# A minibinder for an HPr kinase/phosphorylase domain protein

The target is an HPr kinase/phosphorylase C-terminal domain-containing protein from Bradymonas sediminis, and the sequence used may be just one of its domains.

Target sequence: MERVFLPLYALFSMPDAVALHGSAVVLNGEAFLFIGRSGAGKSTTAYEFVRRGATLLADDLIVADVARGIALGGAPTLRLWKGEGALPEAQEDRSLWRHDASKRWFRIPAERGAASAVPIAAIVMLDPDTLGGQRDVLPGLETSPQRKALTDLLGQTFDLSHGTPEWMVARFRNTARLIREYPFYHFRYVKSADGKPTHMDALYQAIVGLASK

Starting 74-residue minibinder: SDDDDEFRNVIRLLRRILRYFARKHGHRHHEARRVLARFDGDDVDDYTDDDLEDLIDFILDLIDEDERRRRRRR

In silico complex, binder last:
């Protein structure tokens, strides 16, 4: 079985699983799950972490099994640039993935991604301030009340309306358990005017700090 | 608009779960029906963040009660 199909298969055979729209990376053998609204930088974050030495676990689809405390990846690939079928190198033209402000992504080879189950360390909701306000506080990880975390995370579950009400109840229960049993953070930041991910060093340092504990 | 779509989808999911409990045999199906009647059909534009949080709290309480009942059977 190809690595790209295992997370989908696990979803149908795992009553304690929930599917998340997001990206995930591995640091120090633990999974960090990035979620957020459209345009929050989920795929960019995964790519930038891989460039800094993390292993890609998932982009697009994450399967979380809360009973086992593990994450399984969906597709271990990011989309490629138009006209470049070769695998992305971090040392290729950095401006391509940032300057385009495009919907294009890199496809990372399967051998560079984790294909297996990885213990969950934390869930991070990426929360860009798109209203143009200035923050007096540096970007950082913040906790939130469980009800808000659950609401935000539910909004990032895959809409797999697959029939039975029992599936819907299990999805809600598994999401609630995920919030109760694992750290959930918001990472607030201001998008730079030129689209550069200037917040990425702060995000990376915060996650490395969690992974060292 | 995209934020509104995500909010609408969460509301729809929670209401479907509530309908499931409203149809079940059990102690709380009448309560689930009363809560469901409080929230208008598919017009989610009238829901506040407080309405959403109230609905989530109620559904979590239903699920927690169901978990406790399953443990007592053991």
């Amino acid at each position: 079985m190809e690595r790209v199909f295992l997370p989908l298969y696990a979803l149908f055979s795992m009553p304690d699983a929930v599917a998340l729209h997001g990206s995930a990376v591995v640091l120090n053998g633990e999974a960090f799950l990035f979620i957020g609204r459209s345009g929050a930088g989920k795929s960019t974050t995964a790519y930038e972490f891989v460039r800094r030495g993390a292993t890609l676990l998932a982009d697009d689809l994450i399967v979380a099994d809360v009973a086992r405390g593990i994450a399984l990846g969906g597709a271990p690939t990011l989309r490629l640039w138009k006209g470049e079928g070769a695998l992305p190198e971090a040392q290729e033209d950095r401006s391509l993935w940032r300057h385009d402000a495009s919907k294009r992504w890199f496809r990372i080879p399967a051998e560079r991604g984790a294909a297996s189950a990885v213990p969950i360390a934390a869930i991070v909701m990426l929360d860009p301030d798109t209203l143009g306000g200035q923050r007096d506080v540096l970007p950082g990880l913040e906790t939130s009340p469980q009800r808000k975390a659950l609401t935000d995370l539910l909004g990032q579950t895959f809409d797999l309306s697959h029939g039975t009400p029992e599936w819907m109840v299990a999805r809600f229960r598994n999401t609630a358990r995920l919030i109760r049993e694992y750290p959930f953070y918001h990472f607030r930041y201001v998008k730079s005017a030129d689209g550069k991910p200037t917040h990425m060093d702060a995000l990376y340092q915060a996650i490395v700090g969690l992974a060292s504990k | 608009s995209d934020d509104d779509d995500e909010f609408r989808n969460v509301i729809r999911l929670l209401r479907r779960i509530l309908r499931y409990f409203a149809r079940k045999h059990g102690h709380r199906h009448h309560e689930a029906r009363r809560v469901l009647a409080r929230f208008d059909g598919d017009d989610v534009d009238d829901y506040t963040d407080d309405d959403l949080e109230d609905l989530i709290d109620f559904i979590l309480d239903l699920i927690d009660e169901d978990e406790r009942r399953r443990r007592r059977r053991r």

The site spans two helical stretches of the target, Q146 to Q156 and P165 to R180, the loop between them, and R37 on another loop. Its hydrophobic residues, including L154, M168, V169 and F172, are bordered by arginines. The binder faced it with helices 1 and 3.

Every structure and binding outcome described here was computed, not measured. Each step introduced binder mutations into the best design so far, called the current lead, and was compared with it.

## The two binder helices and the hydrophobic patch

Step 1 made I56L + D61E in helix 3. I56 only grazed the target's L150, T151 and F172, and D61 had no stable contact. Predicted binding was essentially unchanged, and the starting design remained the current lead. L56 rested against the target's R147, L150 and F172, while E61 still found no partner. The closer fit brought no evident benefit.

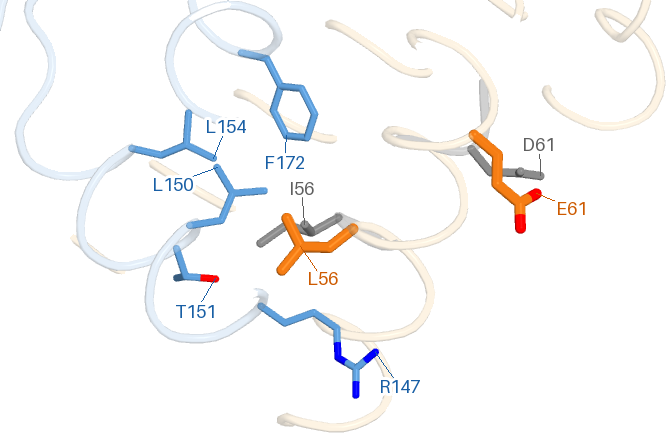
I56L + D61E near target R147, L150, T151, L154 and F172, with old side chains gray, new ones orange and target residues blue. The close-ups each come from a single predicted structure, whose polar contacts are dashed; some don't hold up in repeat predictions, and the text doesn't count them.

Step 2 tried V10E + R16F in helix 1, where V10 lay against the target's L154 and R16 against its M168. The pair was computed to be strongly unfavorable and was dropped. No reliable binding arrangement emerged, so new contacts could not be read. Burying a carboxylate beside a leucine is a plausible cause, though R16F may have contributed.

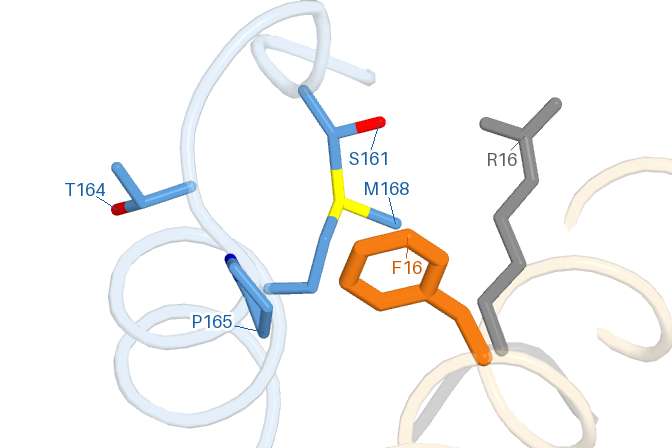
R16F with target S161, T164, P165 and M168.

Step 3 combined E6Q + V10A + I59K. E6 formed a salt bridge with the target's R37 and a hydrogen bond with Q156, V10 touched its L154, and I59 its F172. The variant was predicted to bind far more weakly and was discarded. Its placement on the target was uncertain. Removing an acid, shrinking a hydrophobic residue and putting a charge beside an aromatic ring could each have done harm.

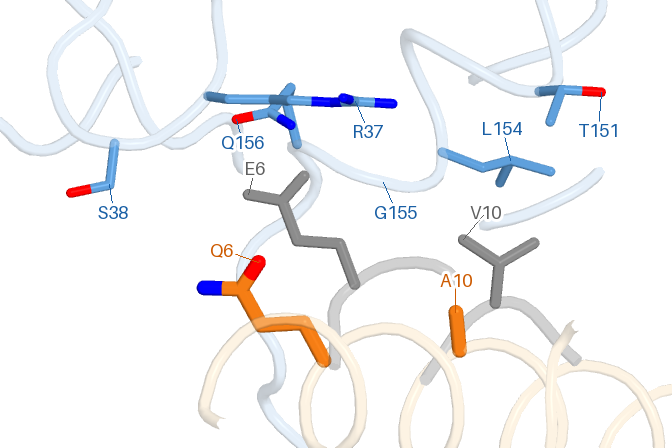
E6Q + V10A, laid onto the earlier design's pose, with target R37, L154, G155 and Q156.

In step 4, R16V + I17W replaced neighbors that both leaned on the target's M168, with I17 also reaching F172. The mutations were predicted to diminish binding sharply and were not kept. Again the model gave no trustworthy complex. Tryptophan may have been too large for the space isoleucine filled, but its effect could not be separated from that of V16.

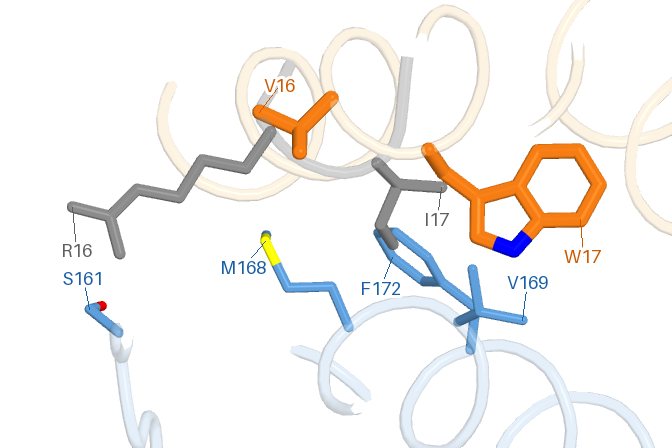
R16V + I17W with target S161, M168, V169 and F172.

Step 5 paired E6K + I63Y, altering the acid beside the target's R37 and an isoleucine set against its V169, F172 and R173. This was computed to be highly unfavorable, and the starting design stayed. With no dependable structure, the explanation is tentative: lysine could repel R37, and tyrosine could crowd the patch.

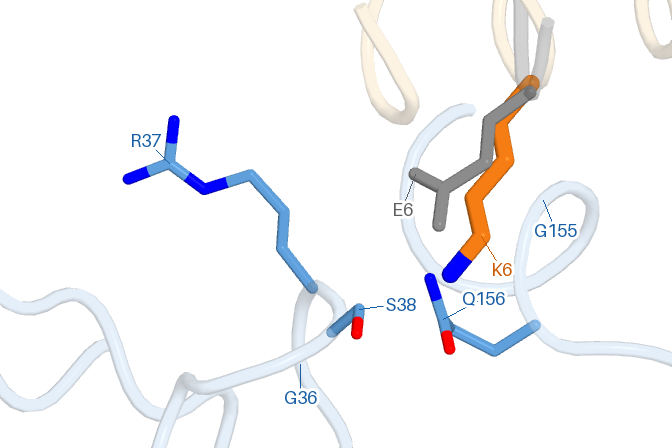
E6K with target R37, S38, G155 and Q156.

Step 6 introduced L13F + I63V. L13 contacted the target's M168 and R171, and I63 its V169, F172 and R173. The variant was predicted to bind more tightly and became the current lead. F13 reached across the target's L154, L160, M168 and F172, V63 kept the isoleucine's partners, and the binder's E67 settled against the target's R173. The ring probably filled a hydrophobic hollow better than leucine had, although the smaller V63 may also have helped.

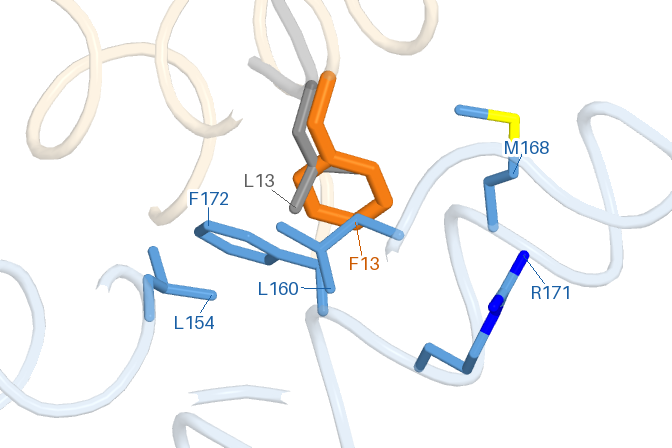
L13F with target L154, L160, M168, R171 and F172.

Step 7 made V10A + R70Q. V10 sat against the target's L154, while R70 had no lasting contact in the current lead. Predicted binding fell steeply, and the pair was rejected. A10 only brushed the target's T151 and L154, and Q70 remained unengaged. Since only position 10 lost a contact, the missing valine methyl groups were the likelier cause.

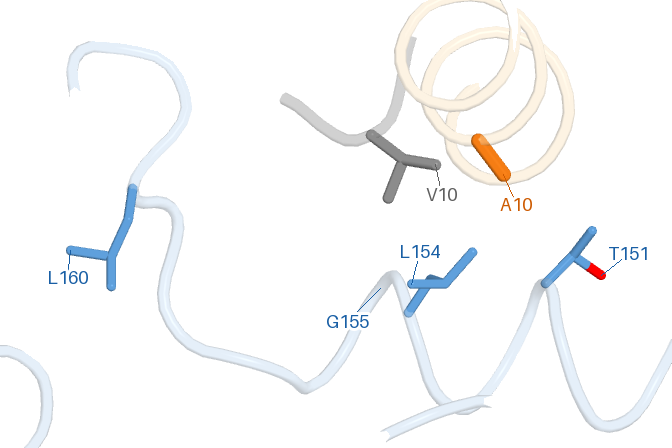
V10A with target T151, L154, G155 and L160.

## The rims near target R147 and P165

Step 8 tested I11M + E53Y, at binder positions that had no consistent contact with the target. The pair was predicted to boost binding, and both mutations entered the current lead. M11 still made no stable contact, but Y53 lay against the target's R147, K148 and T151. An aromatic ring can cover the aliphatic stems of arginine and lysine and interact with their charges, making Y53 the more probable source of the gain.

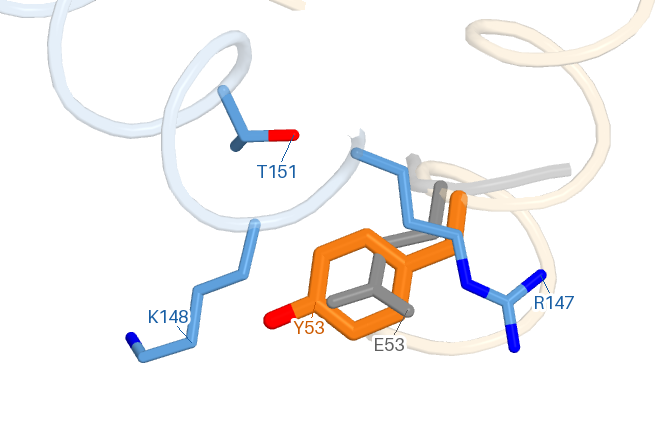
E53Y with target R147, K148 and T151.

Step 9 made Y20F + I59V. Y20 covered the target's P165, E166 and V169, and I59 touched its F172. The change was computed to be roughly neutral, so the current lead was retained. F20 and V59 kept the same partners, suggesting that neither the tyrosine hydroxyl nor the extra isoleucine carbon was essential.

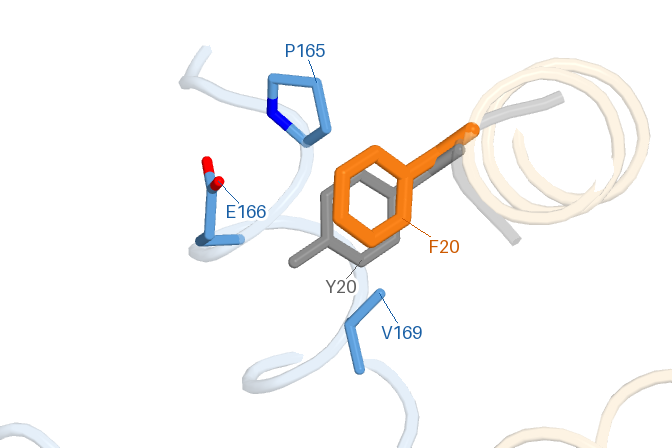
Y20F with target P165, E166 and V169.

In step 10, N9D + R16A changed an asparagine with no steady partner and the arginine lying on the target's M168. The variant was predicted to bind about as well as the current lead and was not adopted. D9 made only a glancing contact with the target's L160, as did A16 with M168. The long side chain at 16 seemed dispensable, so losing it was unlikely by itself to explain steps 2 and 4.

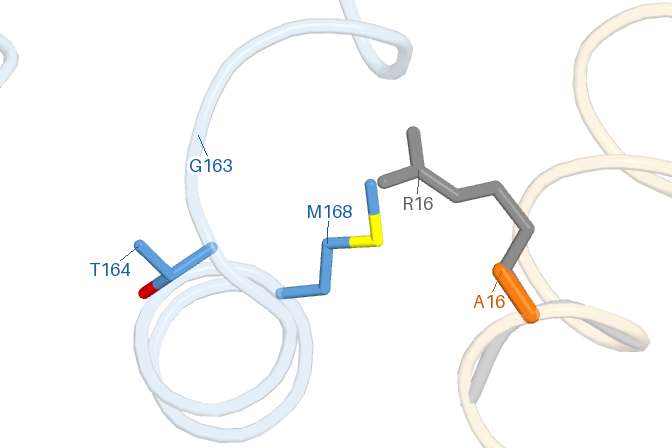
R16A with target G163, T164 and M168.

## The edges of the site and the contacts around target F172

Step 11 combined E6K + I59F. E6 paired with the target's R37 and Q156, and I59 met its F172. The combination was computed to be severely unfavorable and was set aside. K6 lost both polar interactions and lay against the target's G155, while F59 stayed on F172. Elsewhere, the binder's F13 lost the target's L154, I17 lost F172, and E67 no longer packed against R173. Charge reversal, a ring wedging the surfaces apart, or both could account for this widespread loosening.

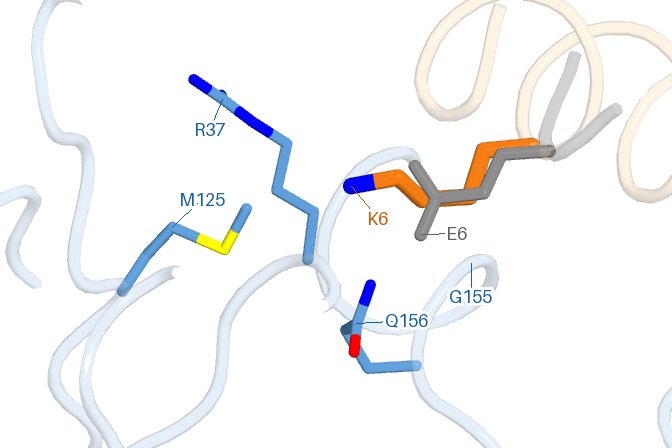
E6K with target R37, M125, G155 and Q156.

Step 12 tried Y20I + Y53E, replacing the ring over the target's P165, E166 and V169 and the ring over its R147, K148 and T151. These mutations were predicted to diminish binding greatly, and both tyrosines stayed. I20 lost the target's E166, and E53 kept only R147. The binder's I17 also parted from the target's F172, and L52 from T151. Broad rings apparently suited these rims, and the result agreed with step 8 in suggesting that an acid at 53 was a poor substitute despite the positive charges nearby.

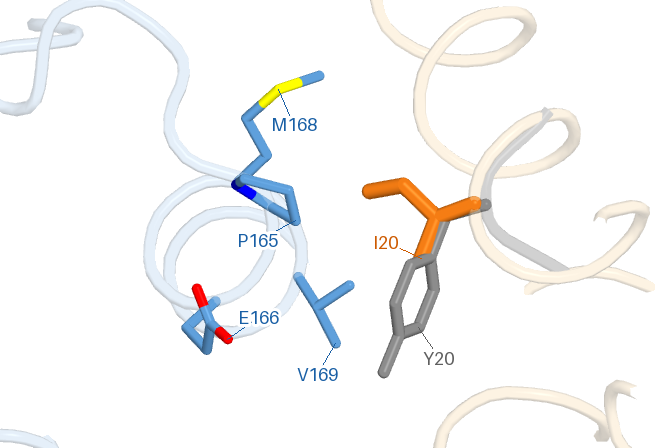
Y20I with target P165, E166, M168 and V169.

Step 13 brought together N9R + Y20F + I56V. N9 had no regular contact, Y20 covered the target's P165, E166 and V169, and I56 now rested on its R147 and L150. The set was computed to be favorable, and all three mutations were carried forward. R9 hydrogen-bonded to the backbone of the target's G155, which the binder's E6 now also touched. F20 kept the tyrosine's partners, and V56 kept only L150. Arginine's reach to the backbone was a plausible source of the gain, especially as Y20F had been part of a neutral step, but no mutation was tested alone.

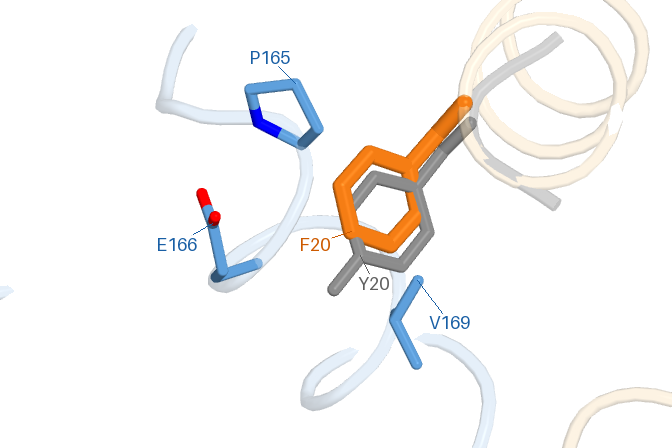
Y20F with target P165, E166 and V169.

Step 14 made F13L + L60P. F13 spanned the target's L154, L160, M168 and F172, and L60 lay against its F172 and R180. Much weaker binding was predicted, and the current lead stood. The binder shifted: L13 returned to the target's M168 and R171, P60 kept only F172, and the binder's D54 lost a salt bridge to the target's R147. Leucine probably left the hollow underfilled, while proline, which lacks a backbone amide hydrogen, may have distorted helix 3.

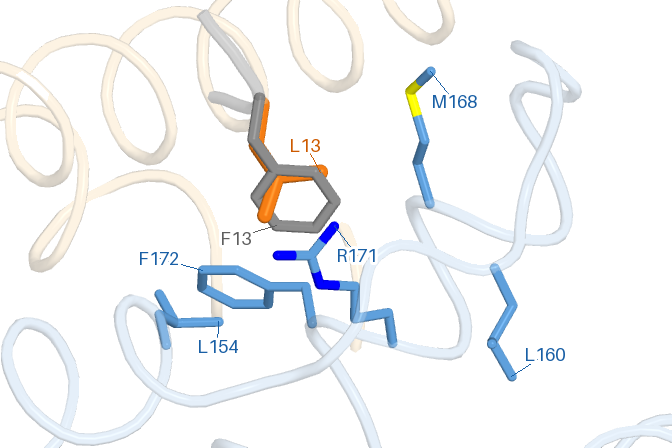
F13L with target L154, L160, M168, R171 and F172.

## The bordering arginines

Step 15 tested D3P + I59V + E67D. D3 and E67 formed salt bridges with the target's R37 and R173, respectively, and I59 touched its F172. Little change in binding was predicted, and the mutations were not taken up. P3 lay against R37 without a salt bridge, V59 stayed on F172, and D67 kept the ion pair with R173. The acid at 3 appeared optional, perhaps because the binder's E6 also paired with R37, and proline is generally easier to accommodate at the start of a helix.

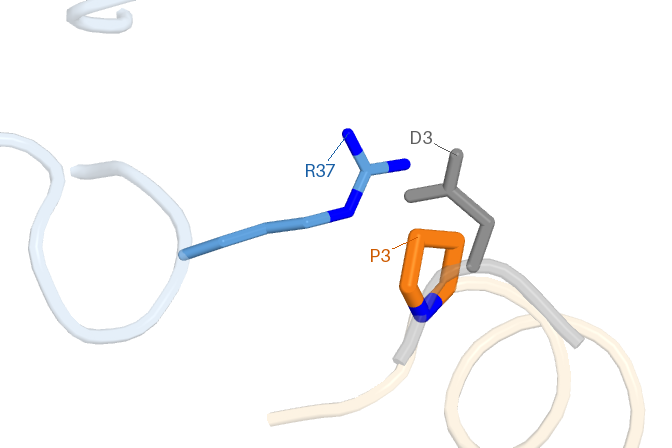
D3P with target R37.

Step 16 made Y53R + D57A + D64N. Y53 covered the target's R147, K148 and T151, while D57 and D64 formed salt bridges with its R147 and R180, respectively. The set was predicted to diminish binding heavily and was discarded. R53 still touched R147 and T151 but brought a positive charge close to K148. A57 and N64 lost their ion pairs, as did the binder's E67. The binder's L60 traded the target's R180 for L150, and V56 gained T151. Helix 3 had probably become too positive for this basic surface.

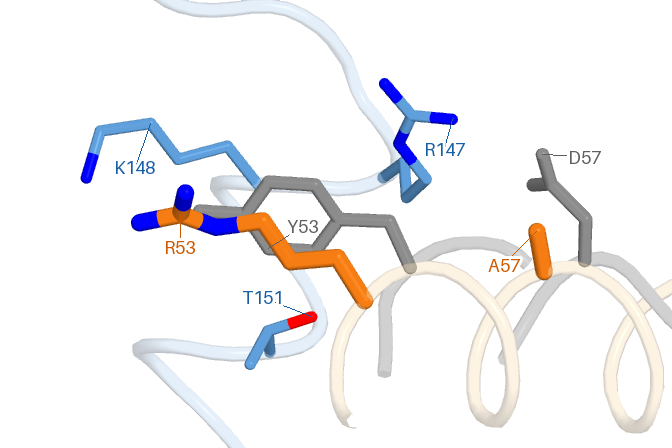
Y53R + D57A with target R147, K148 and T151.

## What the target wants from a binder

The best design came from step 13 and carried N9R + I11M + L13F + Y20F + E53Y + I56V + I63V. It was predicted to bind far more tightly than the starting design, with a confidently modelled interface.

Final sequence: SDDDDEFRRVMRFLRRILRFFARKHGHRHHEARRVLARFDGDDVDDYTDDDLYDLVDFILDLVDEDERRRRRRR

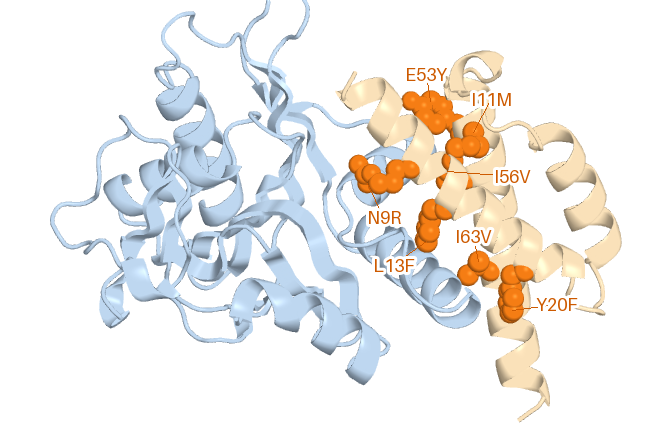
The whole final complex, with the target pale blue, the binder pale orange and side chains that differ from the start as orange spheres.

Because mutations were always tested in groups, preferences at single positions remain inferences. The predictions favor a closely fitted hydrophobic center: valine at binder position 10 against the target's L154, phenylalanine at 13 among L154, L160, M168 and F172, and aliphatic side chains at binder positions 14, 17, 59, 60 and 63 around the target's F172. They also favor aromatic rings at the rims, with tyrosine or phenylalanine at binder position 20 over the target's P165 and V169, and tyrosine at 53 over R147 and K148.

Around that center, the predictions favor acids facing the target's arginines: binder E6 toward R37, D54 and D57 toward R147, D64 toward R180, and either acid at 67 toward R173. Arginine at binder position 9 may add a useful hydrogen bond to the target's backbone. Positions 3 and 16 appeared more forgiving, and 56 accepted valine, leucine or isoleucine.

The predictions argue against shrinking binder positions 10 or 13, putting charges at 10 or 59, forcing large rings into 17, 59 or 63, placing proline within helix 3, and presenting positive charge to the target's R37 or K148.